The target is the BZ3500_MvSof-1268-A1-R1_Chr1-3g01718 protein from Microbotryum, or possibly one domain of it.

Target sequence: MLMGSLDCLSHGLKLPATAQLVYCSGQIHSENGPGGTVVVQGSTADKTKMIIGNLEKVLKAGGSSLTQLVKVNIYITSFDFFGEMNEIYNELIPNPKPPRTCVCVKDLPFGAQIEIECTGWTED

Starting nanobody, numbered sequentially along the chain: QVQLQESGGGLVQPGGSLRLSCAASGDISGFLLLGWYRQSPGKQRELVATIAKSGKTFHVYSVKGRFTISRENAKNAWYLQMNSLKPEDTGVYYCHALDEDFEDSWGQGTQVTVSS

Predicted starting complex, target first:
Amino acid sequence: MLMGSLDCLSHGLKLPATAQLVYCSGQIHSENGPGGTVVVQGSTADKTKMIIGNLEKVLKAGGSSLTQLVKVNIYITSFDFFGEMNEIYNELIPNPKPPRTCVCVKDLPFGAQIEIECTGWTED
Amino acid sequence: QVQLQESGGGLVQPGGSLRLSCAASGDISGFLLLGWYRQSPGKQRELVATIAKSGKTFHVYSVKGRFTISRENAKNAWYLQMNSLKPEDTGVYYCHALDEDFEDSWGQGTQVTVSS
């Protein structure tokens, strides 16, 4: 059950006792190579798309999907990125939107500007 | 938590302009993010524009080039200049602030109606 909403979030969600949870590690806009992990260049929009795409892969591997989100946590290093990030988020995350937190932090791994973590649900 | 009050809404013809103002009851200079949202009948409240503490602005695609957010810290206020208004811009406009303690504040809303 979803509890109140904005276009980017619901205030809460209640699950049946039979639901299983899929906990996803946070994703940043990076790739691994021979020299280690580096963040990719590009717009805030491109970085957000990459991050959400990576979360979708993890959710699907766990039998969940972007339509089965329980909670999303967003970490940005500056609110300069909020509007553009939020626009892409609203485009890619299906309605109804899950509960969400967004906070500004001092630093993220590898100098990333955005990190998103989520928890999904499934009934299988 | 500050109190926010919108003003400047009204009825306007397509192609017209309005300037919305948000007045805060306290100092906004340290606020992390200021914004404007809108809600059309039967829809959820959606983001329109933001201005960060750094002065960096963002406008959603549907209003980019037509709307401009600005802030005036000395007056504890921020604004939305709305030009080239279209019927689809009709809705209740809410100002929003995120303070240094990550507390959200919302105004009560002001009606903007664009009709011929």
């Amino acid at each position: 059950m979803l509890m109140g909403s904005l276009d980017c979030l619901s205030h809460g969600l209640k699950l049946p006792a039979t639901a299983q949870l899929v906990y996803c590690s946070g994703q940043i806009h990076s790739e691994n190579g021979p020299g280690g992990t580096v963040v990719v260049q590009g717009s805030t929009a491109d970085k957000t798309k990459m991050i959400i795409g990576n979360l979708e892969k993890v959710l699907k591997a766990g039998g969940s999907s972007l339509t089965q989100l329980v909670k999303v946590n967003i970490y940005i290093t500056s609110f300069d990125f909020f509007g553009e990030m939020n626009e892409i988020y609203n485009e890619l995350i299906p309605n109804p939107k899950p509960p969400r937190t967004c906070v500004c932090v001092k630093d993220l791994p590898f100098g990333a500007q955005i990190e998103i973590e989520c928890t999904g649900w499934t009934e299988d | 938590q500050v109190q926010l009050q919108e003003s400047g809404g009204g009825l306007v013809q397509p192609g017209g302009s309005l300037r919305l103002s948000c007045a805060a009851s306290g100092d906004i200079s340290g606020f992390l993010l200021l914004g404007w949202y809108r809600q059309s009948p039967g829809k959820q409240r959606e983001l329109v524009a933001t201005i960060a503490k750094s002065g960096k602005t963002f406008h959603v695609y549907s209003v980019k080039g037509r709307f401009t957010i600005s802030r005036e810290n000395a007056k504890n206020a921020w604004y939305l200049q709305m030009n080239s208004l279209k019927p689809e811009d009709t809705g209740v406009y809410y100002c929003h602030a995120l303070d240094e303690d990550f507390e959200d504040s919302w105004g009560q809303g002001t009606q903007v109606t664009v009709s011929s």

All the complexes here are computer models, so every binding outcome is a prediction rather than a measurement.

## Step 1: Positions 32 and 56

A binder carrying Leu32 to Phe in CDR1 and Lys56 to Gly in CDR2 is predicted to associate with the target less readily than the starting design, our first baseline. Neither version settles into a reliable binding orientation, so contacts cannot explain the drop, and we cannot tell which edit causes it. Both are discarded.

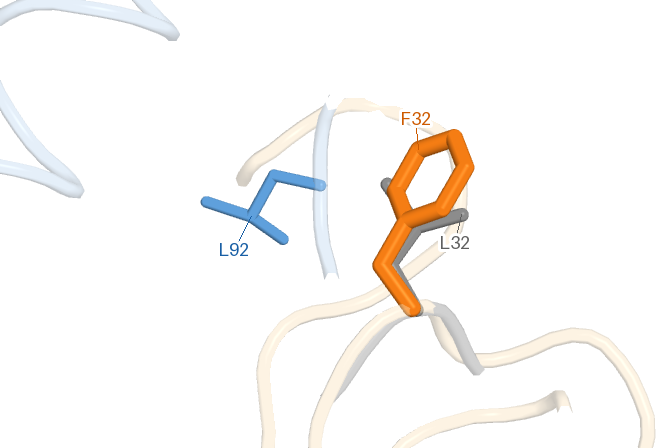
Leu32 to Phe near target Leu92, with the old binder laid onto the new pose and, as in all close-ups, the old side chain gray, the new one orange and target residues blue. Here and below, any dashes link polar atoms that lie close in one sampled model; the description keeps to bonds found in a majority of the models.

## Step 2: Position 52

For Ala52 to Pro in CDR2, the predicted verdict is improved binding. The model now places the binder with confidence, and Pro52 rests against target Phe79 and Asp80. Proline offers a compact nonpolar ring and restricts the backbone, so it may both fit this surface and steady the loop. This design becomes the baseline.

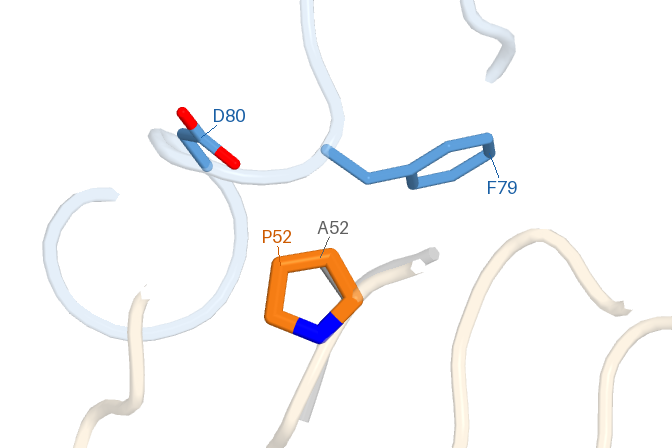
Ala52 to Pro, with target Phe79 and Asp80.

## Step 3: Positions 54 and 58

With Ser54 to Asp and Phe58 to Leu, both in CDR2, predicted binding goes down sharply. In the baseline, Ser54 hydrogen-bonds to target Asp80, while Phe58 lies against Gly83, Glu84 and Glu87 on a target helix. The variant has no dependable pose. Aspartate would put one negative charge beside another, and leucine gives up a flat ring, but a paired change cannot separate these explanations. Neither edit is kept.

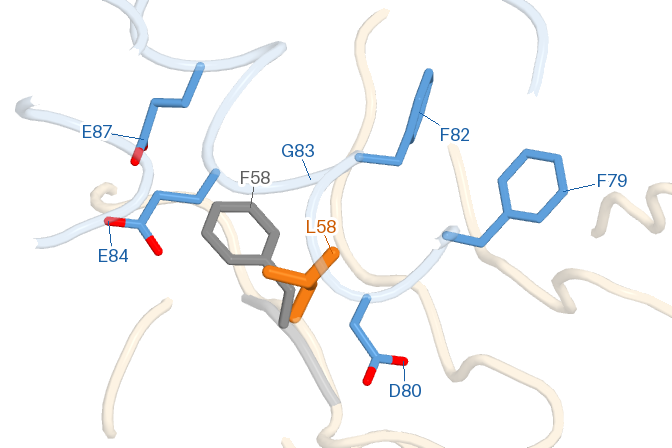
Phe58 to Leu, laid onto the baseline pose, with target residues including Gly83, Glu84 and Glu87.

## Step 4: Position 54

Per the model, binding after Ser54 to Asn moves far below the baseline. The binder can no longer be placed reliably, although asparagine is neutral and could in principle donate a hydrogen bond to target Asp80. The likely lesson is that this contact depends on serine's small size and exact reach as well as its polarity. Ser54 stays.

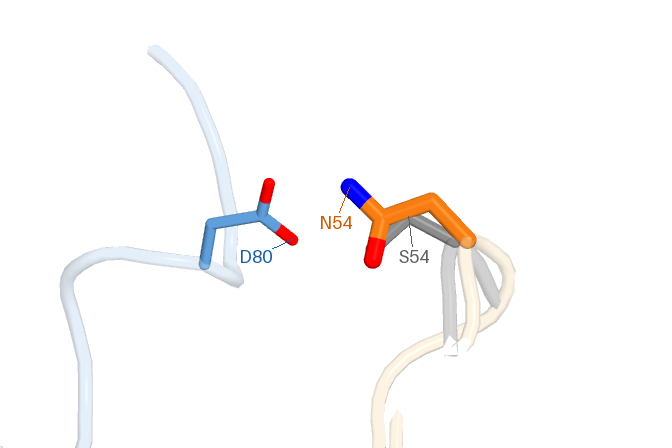
Ser54 to Asn, laid onto the baseline pose, with target Asp80.

## Step 5: Position 58

Phe58 to Arg leaves the binder much weaker in the prediction. A positive charge looks attractive beside target Glu84 and Glu87, yet the model finds no convincing complex. Phenylalanine also covers target Gly83, and because glycine has no side chain, it exposes a flat patch of helix that a ring may suit better than a flexible chain. The baseline keeps Phe58.

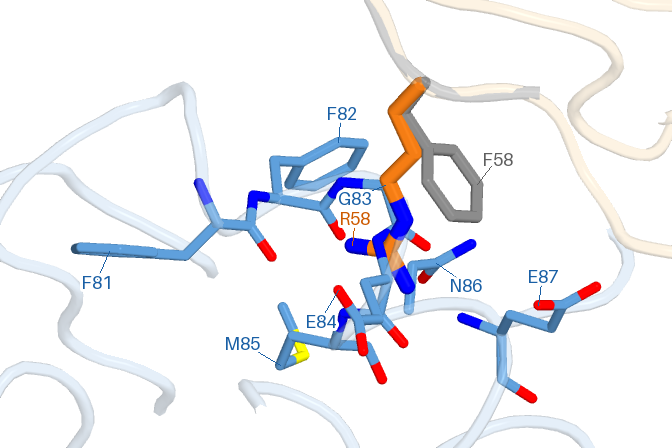
Phe58 to Arg, laid onto the baseline pose, with target residues including Gly83, Glu84 and Glu87.

## Step 6: Positions 32 and 58

Leu32 to Gln together with Phe58 to Tyr yields a binder expected to grip the target far more firmly than the baseline. Gln32 sits against target Phe79, as leucine did. Tyr58 keeps the ring's contact with target Gly83 and Glu84 and now hydrogen-bonds to Glu87, whose carboxylate is a natural partner for a hydroxyl.

Contacts also appear in the binder's framework. Arg45 forms a backbone-to-backbone hydrogen bond with target Ser5, Val60 meets target Glu87, and Trp106 meets target Met3. The tyrosine's new bond is an appealing explanation for the gain, but neither edit is tested alone, so the credit belongs to the pair. Both enter the baseline.

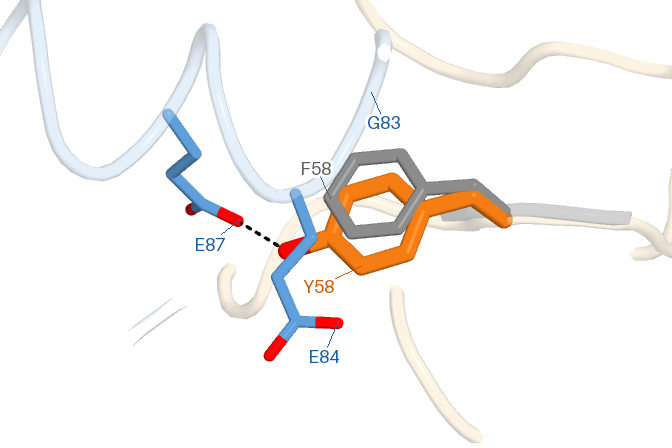
Phe58 to Tyr, with target Gly83, Glu84 and Glu87.

## Step 7: Position 102

The variant with Phe102 to Gln in CDR3 is predicted to associate more readily than the baseline. Phenylalanine touched only target Phe79. Glutamine preserves that contact, adds one with Cys104 on a target strand, and hydrogen-bonds to the Cys104 backbone. Its methylene groups can still pack while its amide engages a polar group that a phenyl ring cannot, which probably explains the gain. Gln102 is carried forward.

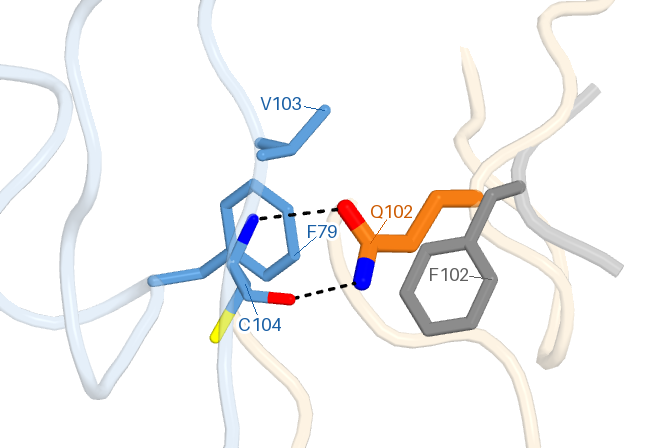
Phe102 to Gln, with target Phe79, Val103 and Cys104.

## Step 8: Position 57

For Thr57 to Ile in CDR2, the computed verdict is roughly steady binding. Neither side chain makes a lasting contact with the target, even though the next binder residue is Tyr58. Being a neighbor in sequence does not put a side chain in the interface. The baseline retains Thr57.

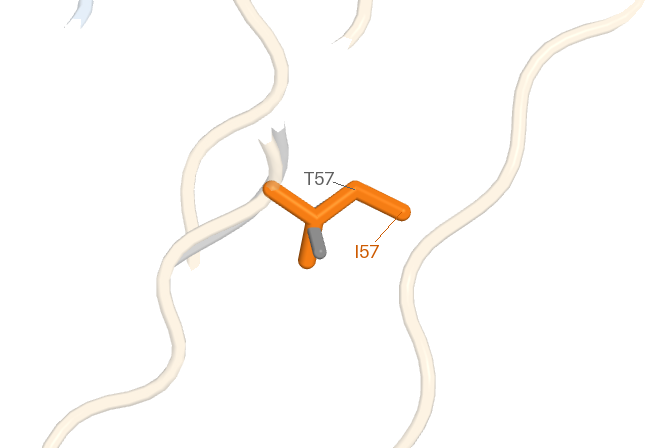
Thr57 to Ile, with no target residue close enough to draw.

## Step 9: Position 105

With Ser105 to Val in CDR3, predicted binding more or less stays put. Neither residue consistently reaches the target. Elsewhere, binder Gln44 loses its packing against target Ser5 and Leu6 at no evident cost, which suggests that these particular contacts are dispensable. The edit is not adopted.

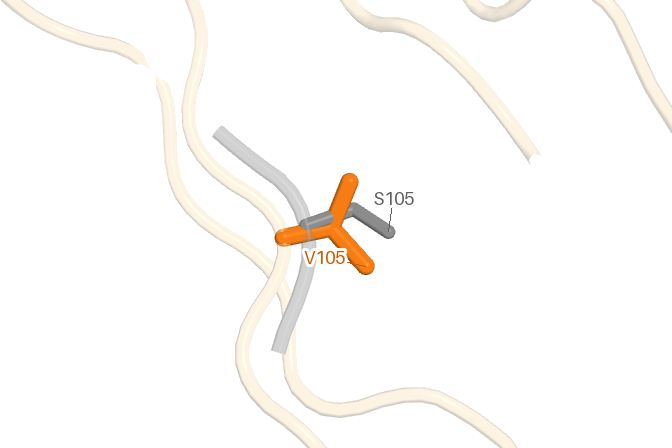
Ser105 to Val, with no target residue close enough to draw.

## Step 10: Positions 52 and 102

After Pro52 to Lys and Gln102 to Ile, modelled binding moves steeply downward from the baseline, and no trustworthy pose remains. Lysine puts a long, flexible chain where proline nestled against target Phe79 and Asp80. Isoleucine lacks the amide that lets glutamine bond to the backbone of target Cys104. Either change could be responsible, and both are dropped.

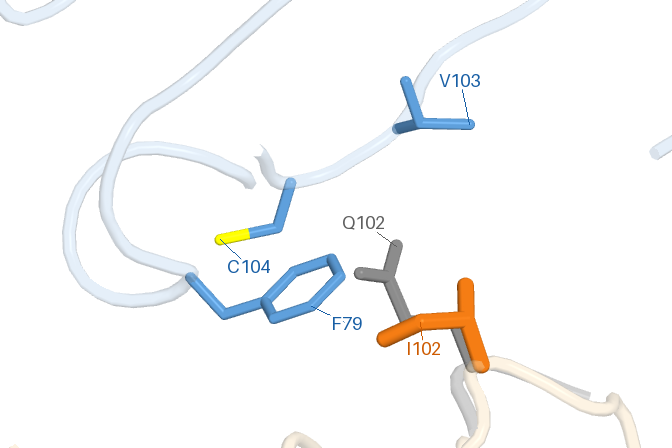
Gln102 to Ile, laid onto the baseline pose, with target Phe79, Val103 and Cys104.

## Step 11: Position 30

Gly30 to Asp in CDR1 leaves the binder about as good as the baseline in the prediction. The position has no persistent target contact before or after, which is presumably why it accepts both a side chain and a negative charge. With nothing gained, Gly30 remains.

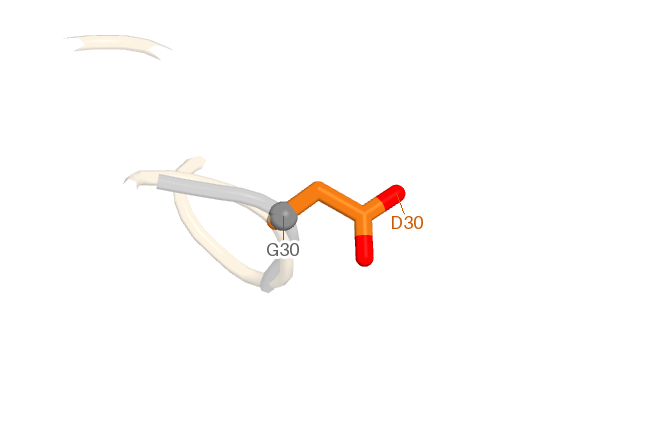
Gly30 to Asp, with no target residue close enough to draw.

## Step 12: Position 58

Tyr58 to Ile yields a binder predicted to hold the target far less firmly than the baseline, and its placement becomes uncertain. The edit removes both the ring lying on target Gly83 and Glu84 and the hydroxyl bonded to Glu87. Phenylalanine supported a pose without that hydroxyl, so the missing ring is probably the larger problem. Tyr58 is retained.

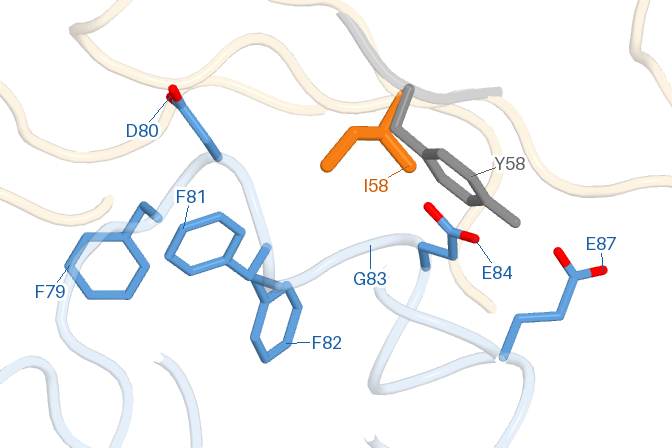
Tyr58 to Ile, laid onto the baseline pose, with target residues including Gly83, Glu84 and Glu87.

## Step 13: Position 52

The Pro52 to Tyr variant is expected to associate far less readily than the baseline. Proline's fit against target Phe79 and Asp80 gives way to a complex the model cannot resolve. Tyrosine may be too bulky here, but size cannot be the whole story, since little alanine also gave no clear pose. Proline's shape or its hold on the backbone seems to matter, and it stays.

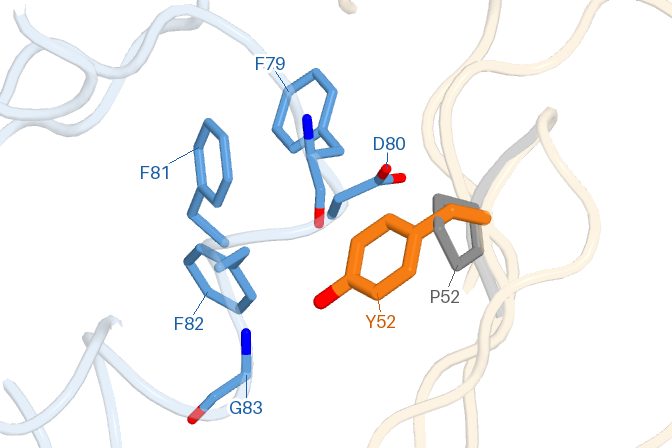
Pro52 to Tyr, laid onto the baseline pose, with target residues including Phe79 and Asp80.

## Step 14: Position 98

For Leu98 to Ser in CDR3, the predicted verdict is worsened binding. Leucine presses against target Phe79, whereas the short, polar serine only grazes it. The pose survives, so the cost probably comes from covering less of that hydrophobic ring. The baseline keeps Leu98.

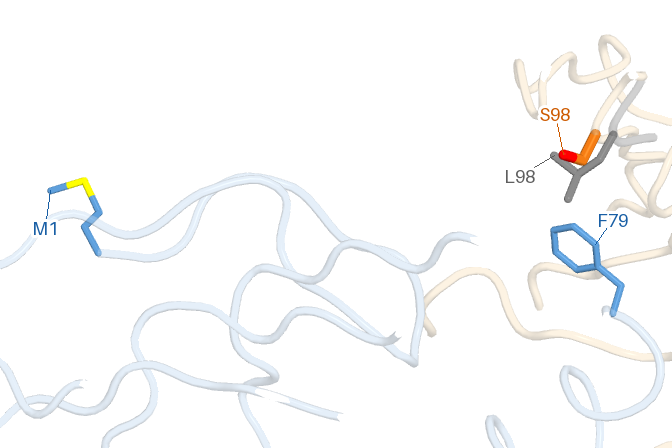
Leu98 to Ser, with target Met1 and Phe79.

## Step 15: Position 54

With Ser54 to Val, computed binding falls a long way, and the binder loses its well-defined position. Valine is fairly small, but it is branched and cannot replace serine's hydrogen bond to target Asp80. Read alongside the asparagine result, this suggests that the site needs a donor that is also compact. Ser54 is kept.

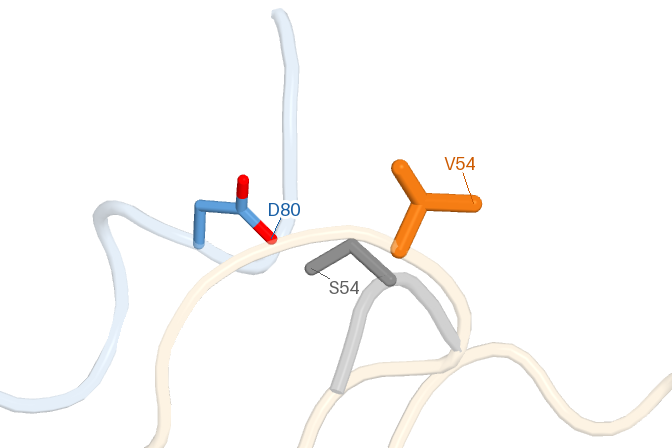
Ser54 to Val, laid onto the baseline pose, with target Asp80.

## Step 16: Position 58

Per the model, Tyr58 to Arg sends binding far below the baseline. Tyrosine's packing on target Gly83 and Glu84 and its bond to Glu87 are replaced by no credible pose at all. Arginine has now fared badly in two backgrounds, so an opposite charge apparently cannot stand in for an aromatic ring on this helix. The edit is rejected.

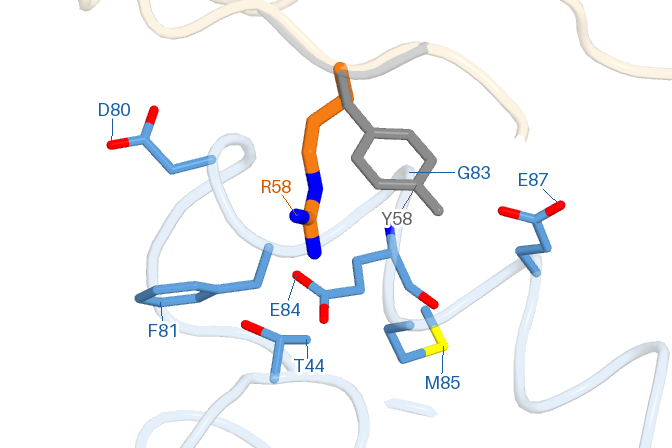
Tyr58 to Arg, laid onto the baseline pose, with target residues including Gly83, Glu84 and Glu87.

## Step 17: Positions 31 and 98

Phe31 to Tyr in CDR1 and Leu98 to Ile in CDR3 leave predicted binding about equal to the baseline. Position 31 makes no stable target contact with either ring. Ile98 packs against target Phe79 as leucine does, consistent with a site that needs nonpolar bulk but tolerates different branching. Neither edit is carried forward.

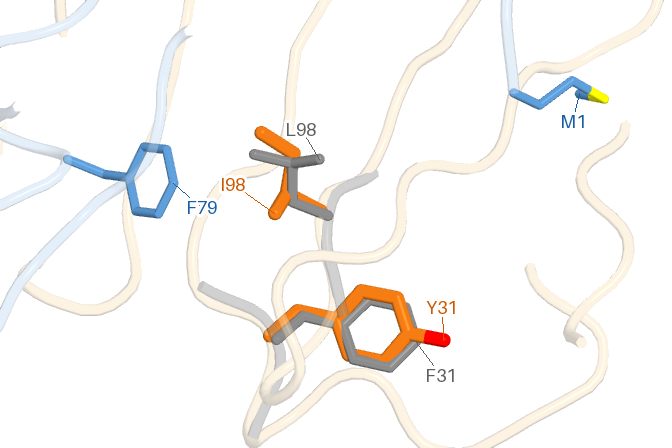
Leu98 to Ile and Phe31 to Tyr, with target Met1 and Phe79.

## What the predictions favor

The best design overall is the baseline from step 7, carrying Leu32 to Gln, Ala52 to Pro, Phe58 to Tyr and Phe102 to Gln. It has a confidently modelled interface and is predicted to bind far better than the starting nanobody.

Final sequence: QVQLQESGGGLVQPGGSLRLSCAASGDISGFQLLGWYRQSPGKQRELVATIPKSGKTYHVYSVKGRFTISRENAKNAWYLQMNSLKPEDTGVYYCHALDEDQEDSWGQGTQVTVSS

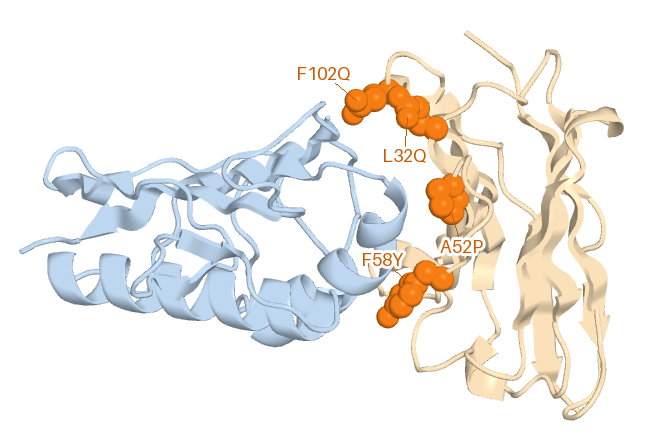
The whole final complex, with the target pale blue, the binder pale orange and side chains that differ from the start as orange spheres.

The predictions favor a binder that surrounds target Phe79, here with Gln32, Leu33, Pro52, Leu98 and Gln102. Position 98 prefers a sizeable hydrophobic side chain such as leucine or isoleucine. Position 102 benefits from glutamine, which can both pack and bond to the backbone of target Cys104.

Along the target helix from Asp80 to Glu87, the models favor proline at binder position 52, serine at 54 to bond with Asp80, and an aromatic ring at 58. The best design uses tyrosine there, reaching target Glu87.

The binder's framework supplies a further patch, where Tyr37, Gln44, Arg45, Glu46 and Trp106 meet the target loop from Met3 to Asp7. No step edits these residues, so their preferences are untested, including whether the like charges of binder Glu46 and target Asp7 carry a cost.

The changes tried at binder positions 30, 31, 57 and 105 make little predicted difference. The ones to avoid are bulk at 52, a larger or nonpolar replacement for Ser54, a small polar residue at 98, and loss of the ring at 58, even for a positive charge that seems to match the acidic surface.